User: The target is a sulfurtransferase TusA family protein from Thiomicrospira.

Target sequence: MFEVDLRGLVCPMPLIRLKKVLVEQRDVAEFKLLLSDRGALKDVPAFCHQAGLDAEVSKDEETLIIWVKRRQNTIEQDKI

Starting antibody Fv, numbered sequentially along each chain: VH: QVQLQQSRAELARPGASVKMSCKASGYNFTNDNMQWVKQRPGQALEWIGYINPYNGYTKNNQKFKDKATLTADKSSSTAYMQLSSLTSDDSAVYYCARGNGLLDYWGQGTTLTVSS VL: DIVLTQSPAILSVTPGDSVSLSCRASQSVGHDLHWYQQRSHESPRLLITYALELHSGIPSRFSGNGSGTDFTLNINSVETEDFGMYFCQQDERLPLTFGGGTKLEIK

The two are predicted to dock like this:
């Protein structure tokens, strides 16, 4: 599990940083995203769906959390 | 340190085939796609295709469907590209590059010269 | 296929000048646009990711902006090691495509 603090960032930066972290942390299967921009609640799950990643939205006190998980042994997707 | 070490320059005749390699080190080879890119002088870089070394899945640019065959060997952390039915248009520098979109590490390139 | 058109083709400058390089996409790529530098006889080097983010280890004089179809790479106060080719690349849609490049050369 790898924690990514994206609080204080607004669209499009949370998604851009997530994409960068996914590239940088190839060996990590699970990411905990900490967010403050509610726009990310739409953008991040949408990206994950297109990218073949699992996303689950939750909340811990006033912090928005999205759990992002890589799928293992899945059928290869056509989109990069 | 992530490193992609490509095989030596190749000289080939028209109609022949060549197989070039890209050996990865410094990361888990199966955790990312390996892309192949063609560069001819004065022309834009061209994407050839990728291989997913975890499961062997490949996706080729349609332009290279019958030209390039991509394979990988997990045990040696090496990706391969075979180019068939060579013509002078295949003379170029060929790069392997790591990534599933953006390409953050590149090999040094393999120069292929096809001449009669 | 998404066509990336770079301009100008050649940009002649003196070290210390600041420059902007343009990349235009034939259809929207969102922020899925990356910039590379290629010095003579070298492989490409990733500079800017996702239109806006400086790649690790790249000097802060490089920056990028834009989204959708219009993108800019900026080099503030060009240094002698900056001369070479610059390419944009999109990964919104396969096939991956590259721009034709801008050659940055000494005036």
């Amino acid at each position: 599990m790898f924690e990514v603090d994206l609080r204080g960032l607004v669209c499009p930066m949370p998604l851009i940083r997530l994409k960068k972290v996914l590239v940088e942390q190839r060996d990590v299967a699970e990411f905990k995203l900490l967010l403050s921009d509610r726009g990310a609640l739409k953008d991040v799950p949408a990206f994950c769906h297109q990218a073949g990643l699992d996303a689950e939205v939750s909340k811990d006190e006033e912090t928005l959390i999205i759990w992002v998980k890589r799928r293992q042994n899945t059928i290869e997707q056509d989109k990069i | 340190q992530v490193q992609l070490q490509q095989s030596r320059a190749e000289l080939a005749r028209p109609g022949a085939s060549v197989k070039m390699s890209c050996k990865a080190s410094g990361y888990n080879f199966t955790n990312d796609n390996m892309q192949w890119v063609k560069q001819r002088p004065g022309q834009a870089l061209e994407w050839i295709g990728y291989i997913n070394p975890y499961n062997g899945y490949t996706k080729n640019n349609q332009k290279f469907k019958d030209k390039a065959t991509l394979t990988a060997d997990k045990s040696s952390s090496t990706a391969y590209m075979q180019l068939s039915s060579l013509t002078s248009d295949d003379s170029a520098v060929y790069y392997c590059a790591r990534g599933n979109g953006l390409l953050d590490y590149w090999g040094q390139g393999t120069t292929l010269t096809v001449s009669s | 296929d998404i066509v990336l058109t770079q301009s100008p083709a050649i940009l002649s400058v003196t070290p210390g000048d600041s420059v902007s390089l343009s990349c235009r996409a034939s259809q929207s790529v969102g922020h899925d646009l990356h910039w590379y530098q290629q010095r003579s006889h070298e492989s490409p080097r990733l500079l800017i990711t996702y239109a806006l983010e400086l790649h690790s280890g790249i000097p802060s004089r490089f920056s990028g902006n834009g989204s959708g179809t219009d993108f800019t790479l900026n080099i503030n106060s060009v240094e002698t090691e900056d001369f070479g080719m610059y390419f944009c690349q999109q990964d919104e849609r396969l096939p991956l495509t590259f721009g034709g490049g801008t050659k940055l050369e000494i005036k």

Expert: Every structure and binding outcome here is a computed estimate, and none has been measured.

User: What does heavy-chain Y54F+Y57F+D104Y with light-chain L52Y do?

Expert: It removes two hydroxyls from CDR-H2 and puts tyrosines into CDR-H3 and CDR-L2. The starting design has no reliable placement on the target, so the old contacts are unknown. The modelled interface deteriorates, and with the mutant's placement also uncertain, no swap can be singled out.

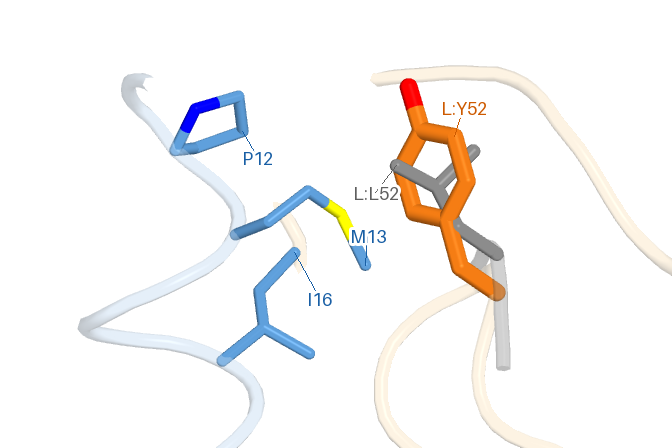
Light-chain L52Y near target P12, M13 and I16, with the old side chain gray, the new one orange and target residues blue. Here and below, any dashes link polar atoms that lie close in one sampled model; some don't hold up in repeat predictions, and the text doesn't count them.

User: And heavy-chain R98Q?

Expert: This neutralizes a CDR-H3 arginine whose partners are unknown. The modelled interface deteriorates, with no dependable pose to explain why.

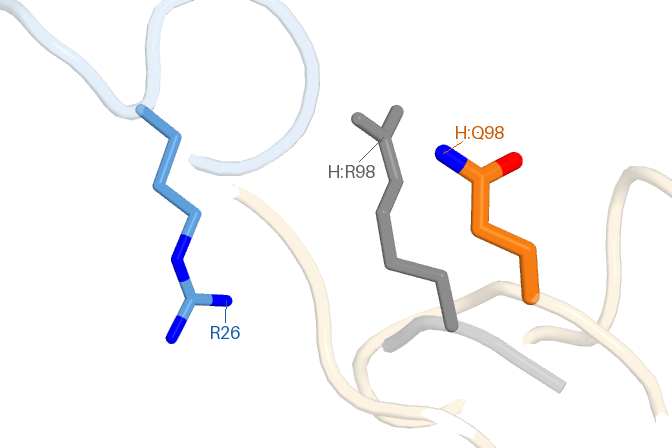
Heavy-chain R98Q with target R26.

User: What about light-chain Y50G+E53Y?

Expert: CDR-L2, with no assignable contacts, loses one aromatic ring and gains another in place of an acid. The pair makes the modelled interface deteriorate, and the docking stays unresolved.

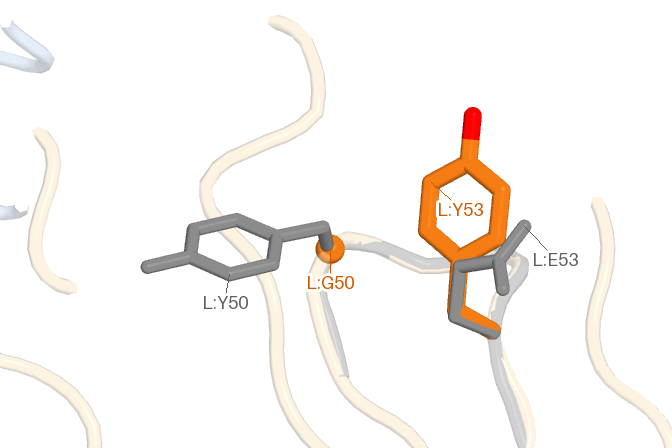
Light-chain Y50G+E53Y, with the old binder laid onto the new pose and no target residue close enough to draw.

User: How does heavy-chain N100D fare?

Expert: A CDR-H3 amide with no known partner becomes an acid of similar size. The modelled interface deteriorates, for no structural reason that can be traced.

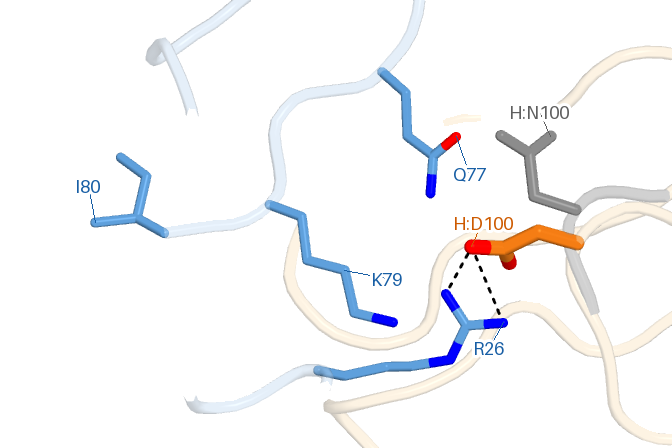
Heavy-chain N100D with target R26, Q77, K79 and I80.

User: And heavy-chain N33Y?

Expert: A large aromatic replaces a small CDR-H1 amide whose contacts are uncertain. Again the modelled interface deteriorates without a trustworthy pose.

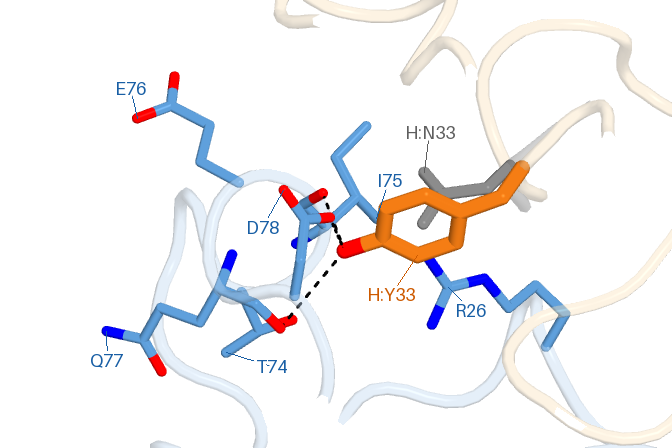
Heavy-chain N33Y with target R26 and T74 through D78.

User: What happens with heavy-chain G101E?

Expert: A CDR-H3 glycine, also without known contacts, gains an acidic side chain. The modelled interface deteriorates. The loop may need glycine's flexibility, but no reliable structure confirms that.

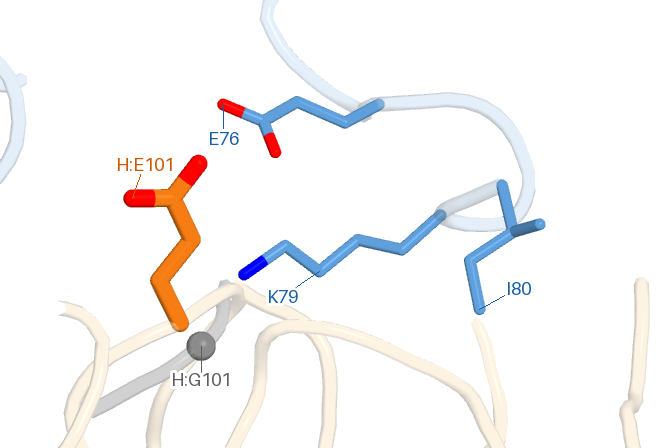
Heavy-chain G101E with target E76, K79 and I80.

User: What about light-chain E53L?

Expert: This CDR-L2 glutamate, with no established partner, turns hydrophobic. The modelled interface improves, and the mutant becomes the working design. A credible pose appears, with the leucine against I16 and K20 on a target helix. Leucine probably suits the greasy surface formed by isoleucine and the lysine's hydrocarbon stem, where a carboxylate would be costly to bury. Tyrosine here came only with light-chain Y50G, so its own effect is unknown.

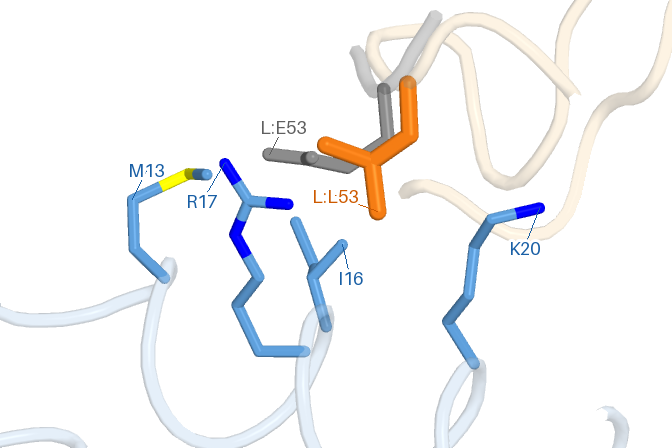
Light-chain E53L with target M13, I16, R17 and K20.

User: What does heavy-chain R98Q do on this background?

Expert: The arginine now lies against target R26, bringing two positive charges together. With glutamine, the modelled interface deteriorates and the pose becomes unreliable. Relieving repulsion is apparently not enough here, perhaps because the arginine's packing helps hold this design in place.

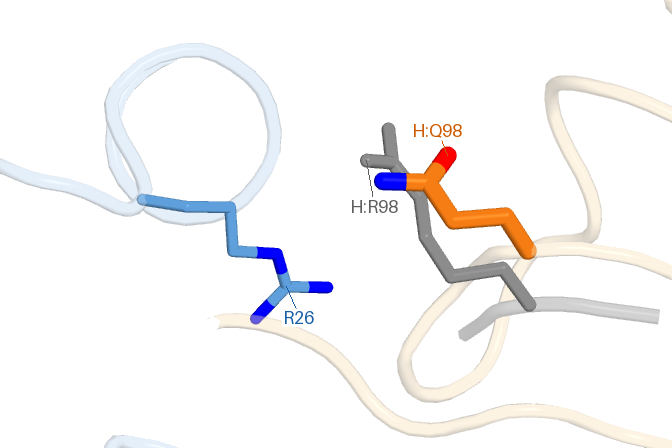
Heavy-chain R98Q beside target R26.

User: And light-chain H31Q+L53T?

Expert: The CDR-L1 histidine rests on target P12 and I16, and the leucine on target I16 and K20. The modelled interface deteriorates sharply, leaving no dependable pose. Both swaps probably weaken the cover over I16, one losing a ring and the other hydrophobic reach, though their shares cannot be separated.

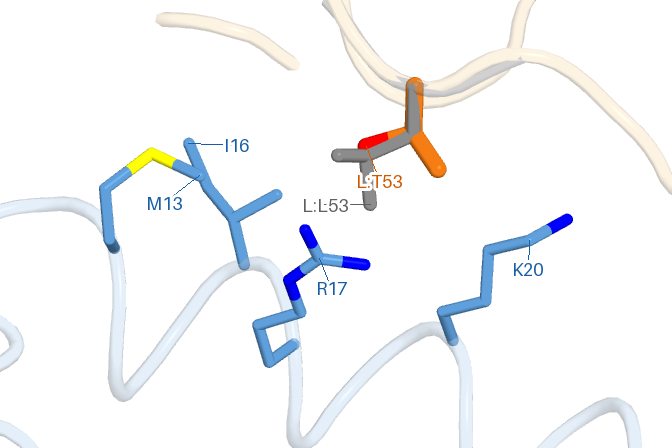
Light-chain L53T, laid onto the earlier design's pose, with target M13, I16, R17 and K20.

User: What about heavy-chain N52E+Y57D with light-chain S56E+L94F?

Expert: In CDR-H2, heavy-chain N52 grazes target I75 and E76, and heavy-chain Y57 grazes target D78. Light-chain S56 just reaches target K20, while light-chain L94 in CDR-L3 sits against target I80. The modelled interface deteriorates. The pose shifts, and of the new residues only light-chain E56 keeps a contact, a faint one with K20. Heavy-chain Y50 also loses its hydrogen bond to target D78, and heavy-chain Y54 leaves target N73. The two new CDR-H2 acids plausibly repel this acidic stretch of the target.

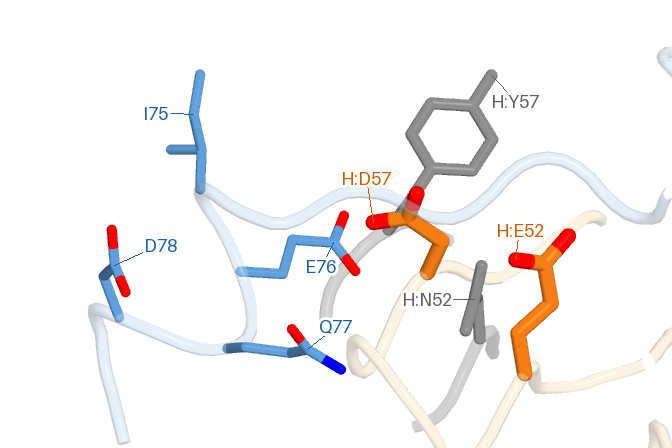
Heavy-chain N52E+Y57D with target I75, E76, Q77 and D78.

User: How about heavy-chain N100K with light-chain L54P?

Expert: The asparagine has no consistent target contact, and the CDR-L2 leucine only brushes target K20. The modelled interface improves, so both swaps join the working design. Light-chain P54 makes a backbone hydrogen bond to K20, and heavy-chain K100 lightly touches target E76 and I80. Heavy-chain Y57 settles against target Q77, although heavy-chain Y50 loses its bond to target D78. Proline may hold the backbone in a useful shape, and lysine may suit the nearby acid, but neither is tested alone.

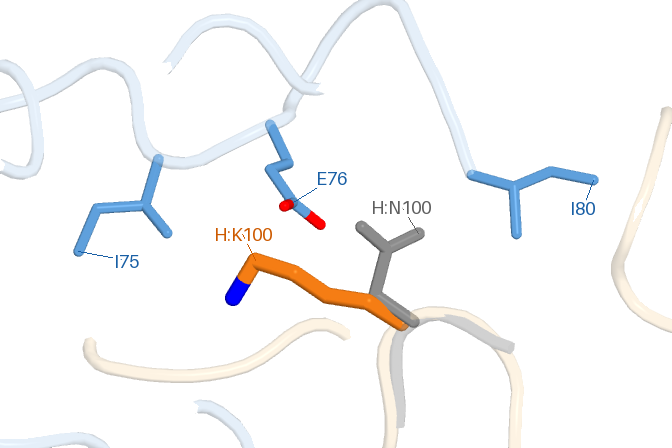
Heavy-chain N100K with target I75, E76 and I80.

User: What does heavy-chain N33Y+R98Q+L103F with light-chain H55N do?

Expert: Heavy-chain N33 and L103 have no stable target contacts, heavy-chain R98 lies against target R26, and light-chain H55 skims target K20. Together the swaps improve the modelled interface, and all are kept. The glutamine still packs against R26, now without repulsion. The tyrosine grazes target Q77, the asparagine skims K20, and the phenylalanine finds no lasting partner.

There are costs: heavy-chain K100 approaches the like-charged target R70, heavy-chain Y57 leaves Q77, and light-chain Y50 leaves target I16 and K20. Since N33Y and R98Q each did harm alone on earlier backgrounds, their effects may depend on context, or the other swaps may outweigh them. The contacts do not settle which.

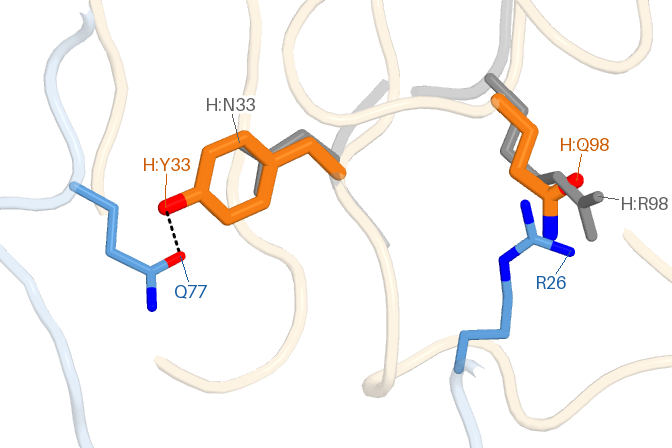
Heavy-chain N33Y+R98Q with target R26 and Q77.

User: And heavy-chain T58S with light-chain T49V+D91E+R93G?

Expert: Heavy-chain T58 in CDR-H2 has no regular partner. Light-chain T49, in the framework, brushes target K20, while light-chain D91 and R93 in CDR-L3 brush target K79 and I80 respectively. The modelled interface improves, making this the working design. The valine packs against K20, and the other new residues make no persistent contact. Replacing threonine's hydroxyl with a methyl plausibly suits the lysine's stem, though that swap is not isolated.

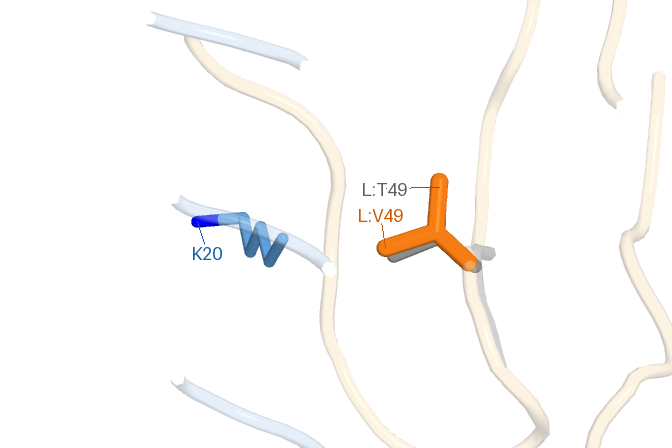
Light-chain T49V with target K20.

User: What about heavy-chain D32E+N52W+N55V with light-chain P54S?

Expert: Heavy-chain D32 in CDR-H1 packs against target R26 and forms a salt bridge with it. Heavy-chain N52 and N55 both hydrogen-bond to target D78, with N52 also packing there, and light-chain P54 has its backbone bond to target K20. The modelled interface deteriorates severely, and no reliable pose remains. Bulky tryptophan and nonpolar valine probably cannot reproduce the amides' bonds, though the longer acid or the lost proline could also contribute.

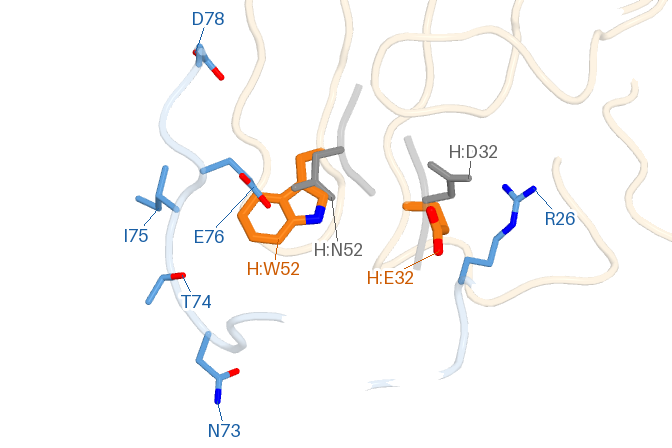
Heavy-chain D32E+N52W with target R26, N73 through E76, and D78.

User: And heavy-chain D32V alone?

Expert: This replaces the aspartate paired with target R26, and the modelled interface deteriorates. Valine still lies against R26 but cannot form the salt bridge, and heavy-chain N52 and N55 lose their hold on target D78. Heavy-chain N28 gains a backbone hydrogen bond to target D27, and light-chain E91 and L94 meet target I80, apparently without compensating. The charge pair probably helps position the whole heavy chain.

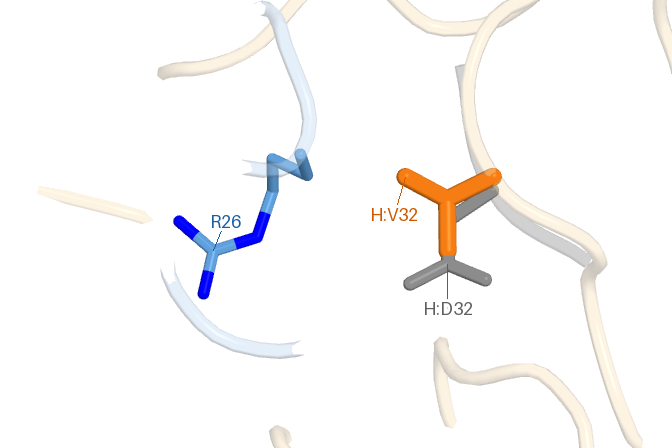
Heavy-chain D32V with target R26.

User: Which design comes out best overall?

Expert: It carries heavy-chain N33Y+T58S+R98Q+N100K+L103F and light-chain T49V+E53L+L54P+H55N+D91E+R93G. Its modelled interface improves greatly on the start, though confidence in that interface is only moderate.

Best design: VH: QVQLQQSRAELARPGASVKMSCKASGYNFTNDYMQWVKQRPGQALEWIGYINPYNGYSKNNQKFKDKATLTADKSSSTAYMQLSSLTSDDSAVYYCAQGKGLFDYWGQGTTLTVSS VL: DIVLTQSPAILSVTPGDSVSLSCRASQSVGHDLHWYQQRSHESPRLLIVYALLPNSGIPSRFSGNGSGTDFTLNINSVETEDFGMYFCQQEEGLPLTFGGGTKLEIK

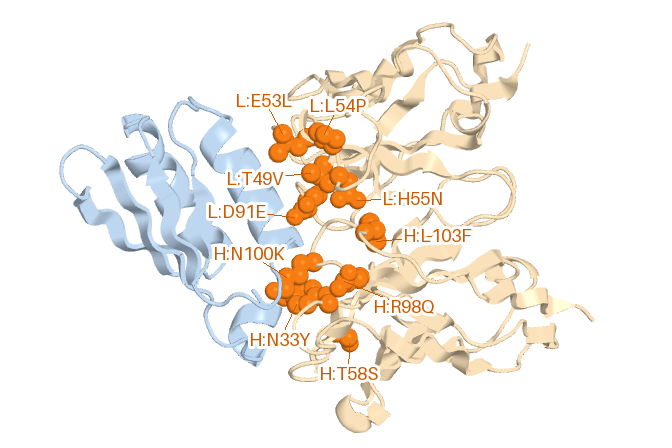
The whole final complex, with the target pale blue, the binder pale orange and side chains that differ from the start as orange spheres.

User: What does this target want from a binder?

Expert: The predictions favor nonpolar cover along the target helix: light-chain L53 on I16, R17 and K20, light-chain V49 on K20, and heavy-chain L102 on V23. Light-chain H31 lays a ring on target P12 and I16, and light-chain P54 offers its backbone to target K20. Target K19 takes an acid and an aromatic, light-chain D32 and Y50.

At target R26 they favor salt bridges from heavy-chain D32 and D104, with a hydrogen bond from heavy-chain Q98, while heavy-chain N31 bonds to target D27. Target D78 prefers hydrogen-bond donors, namely heavy-chain Y33, N52 and N55, with heavy-chain Y57 against it and heavy-chain Y54 on target N73.

The predictions argue against losing the acid at heavy-chain 32 or making heavy-chain R98Q alone. Less directly, since the evidence comes from combined swaps, they discourage acids or hydrophobic replacements for the CDR-H2 amides facing target D78, and smaller or more polar side chains over target I16.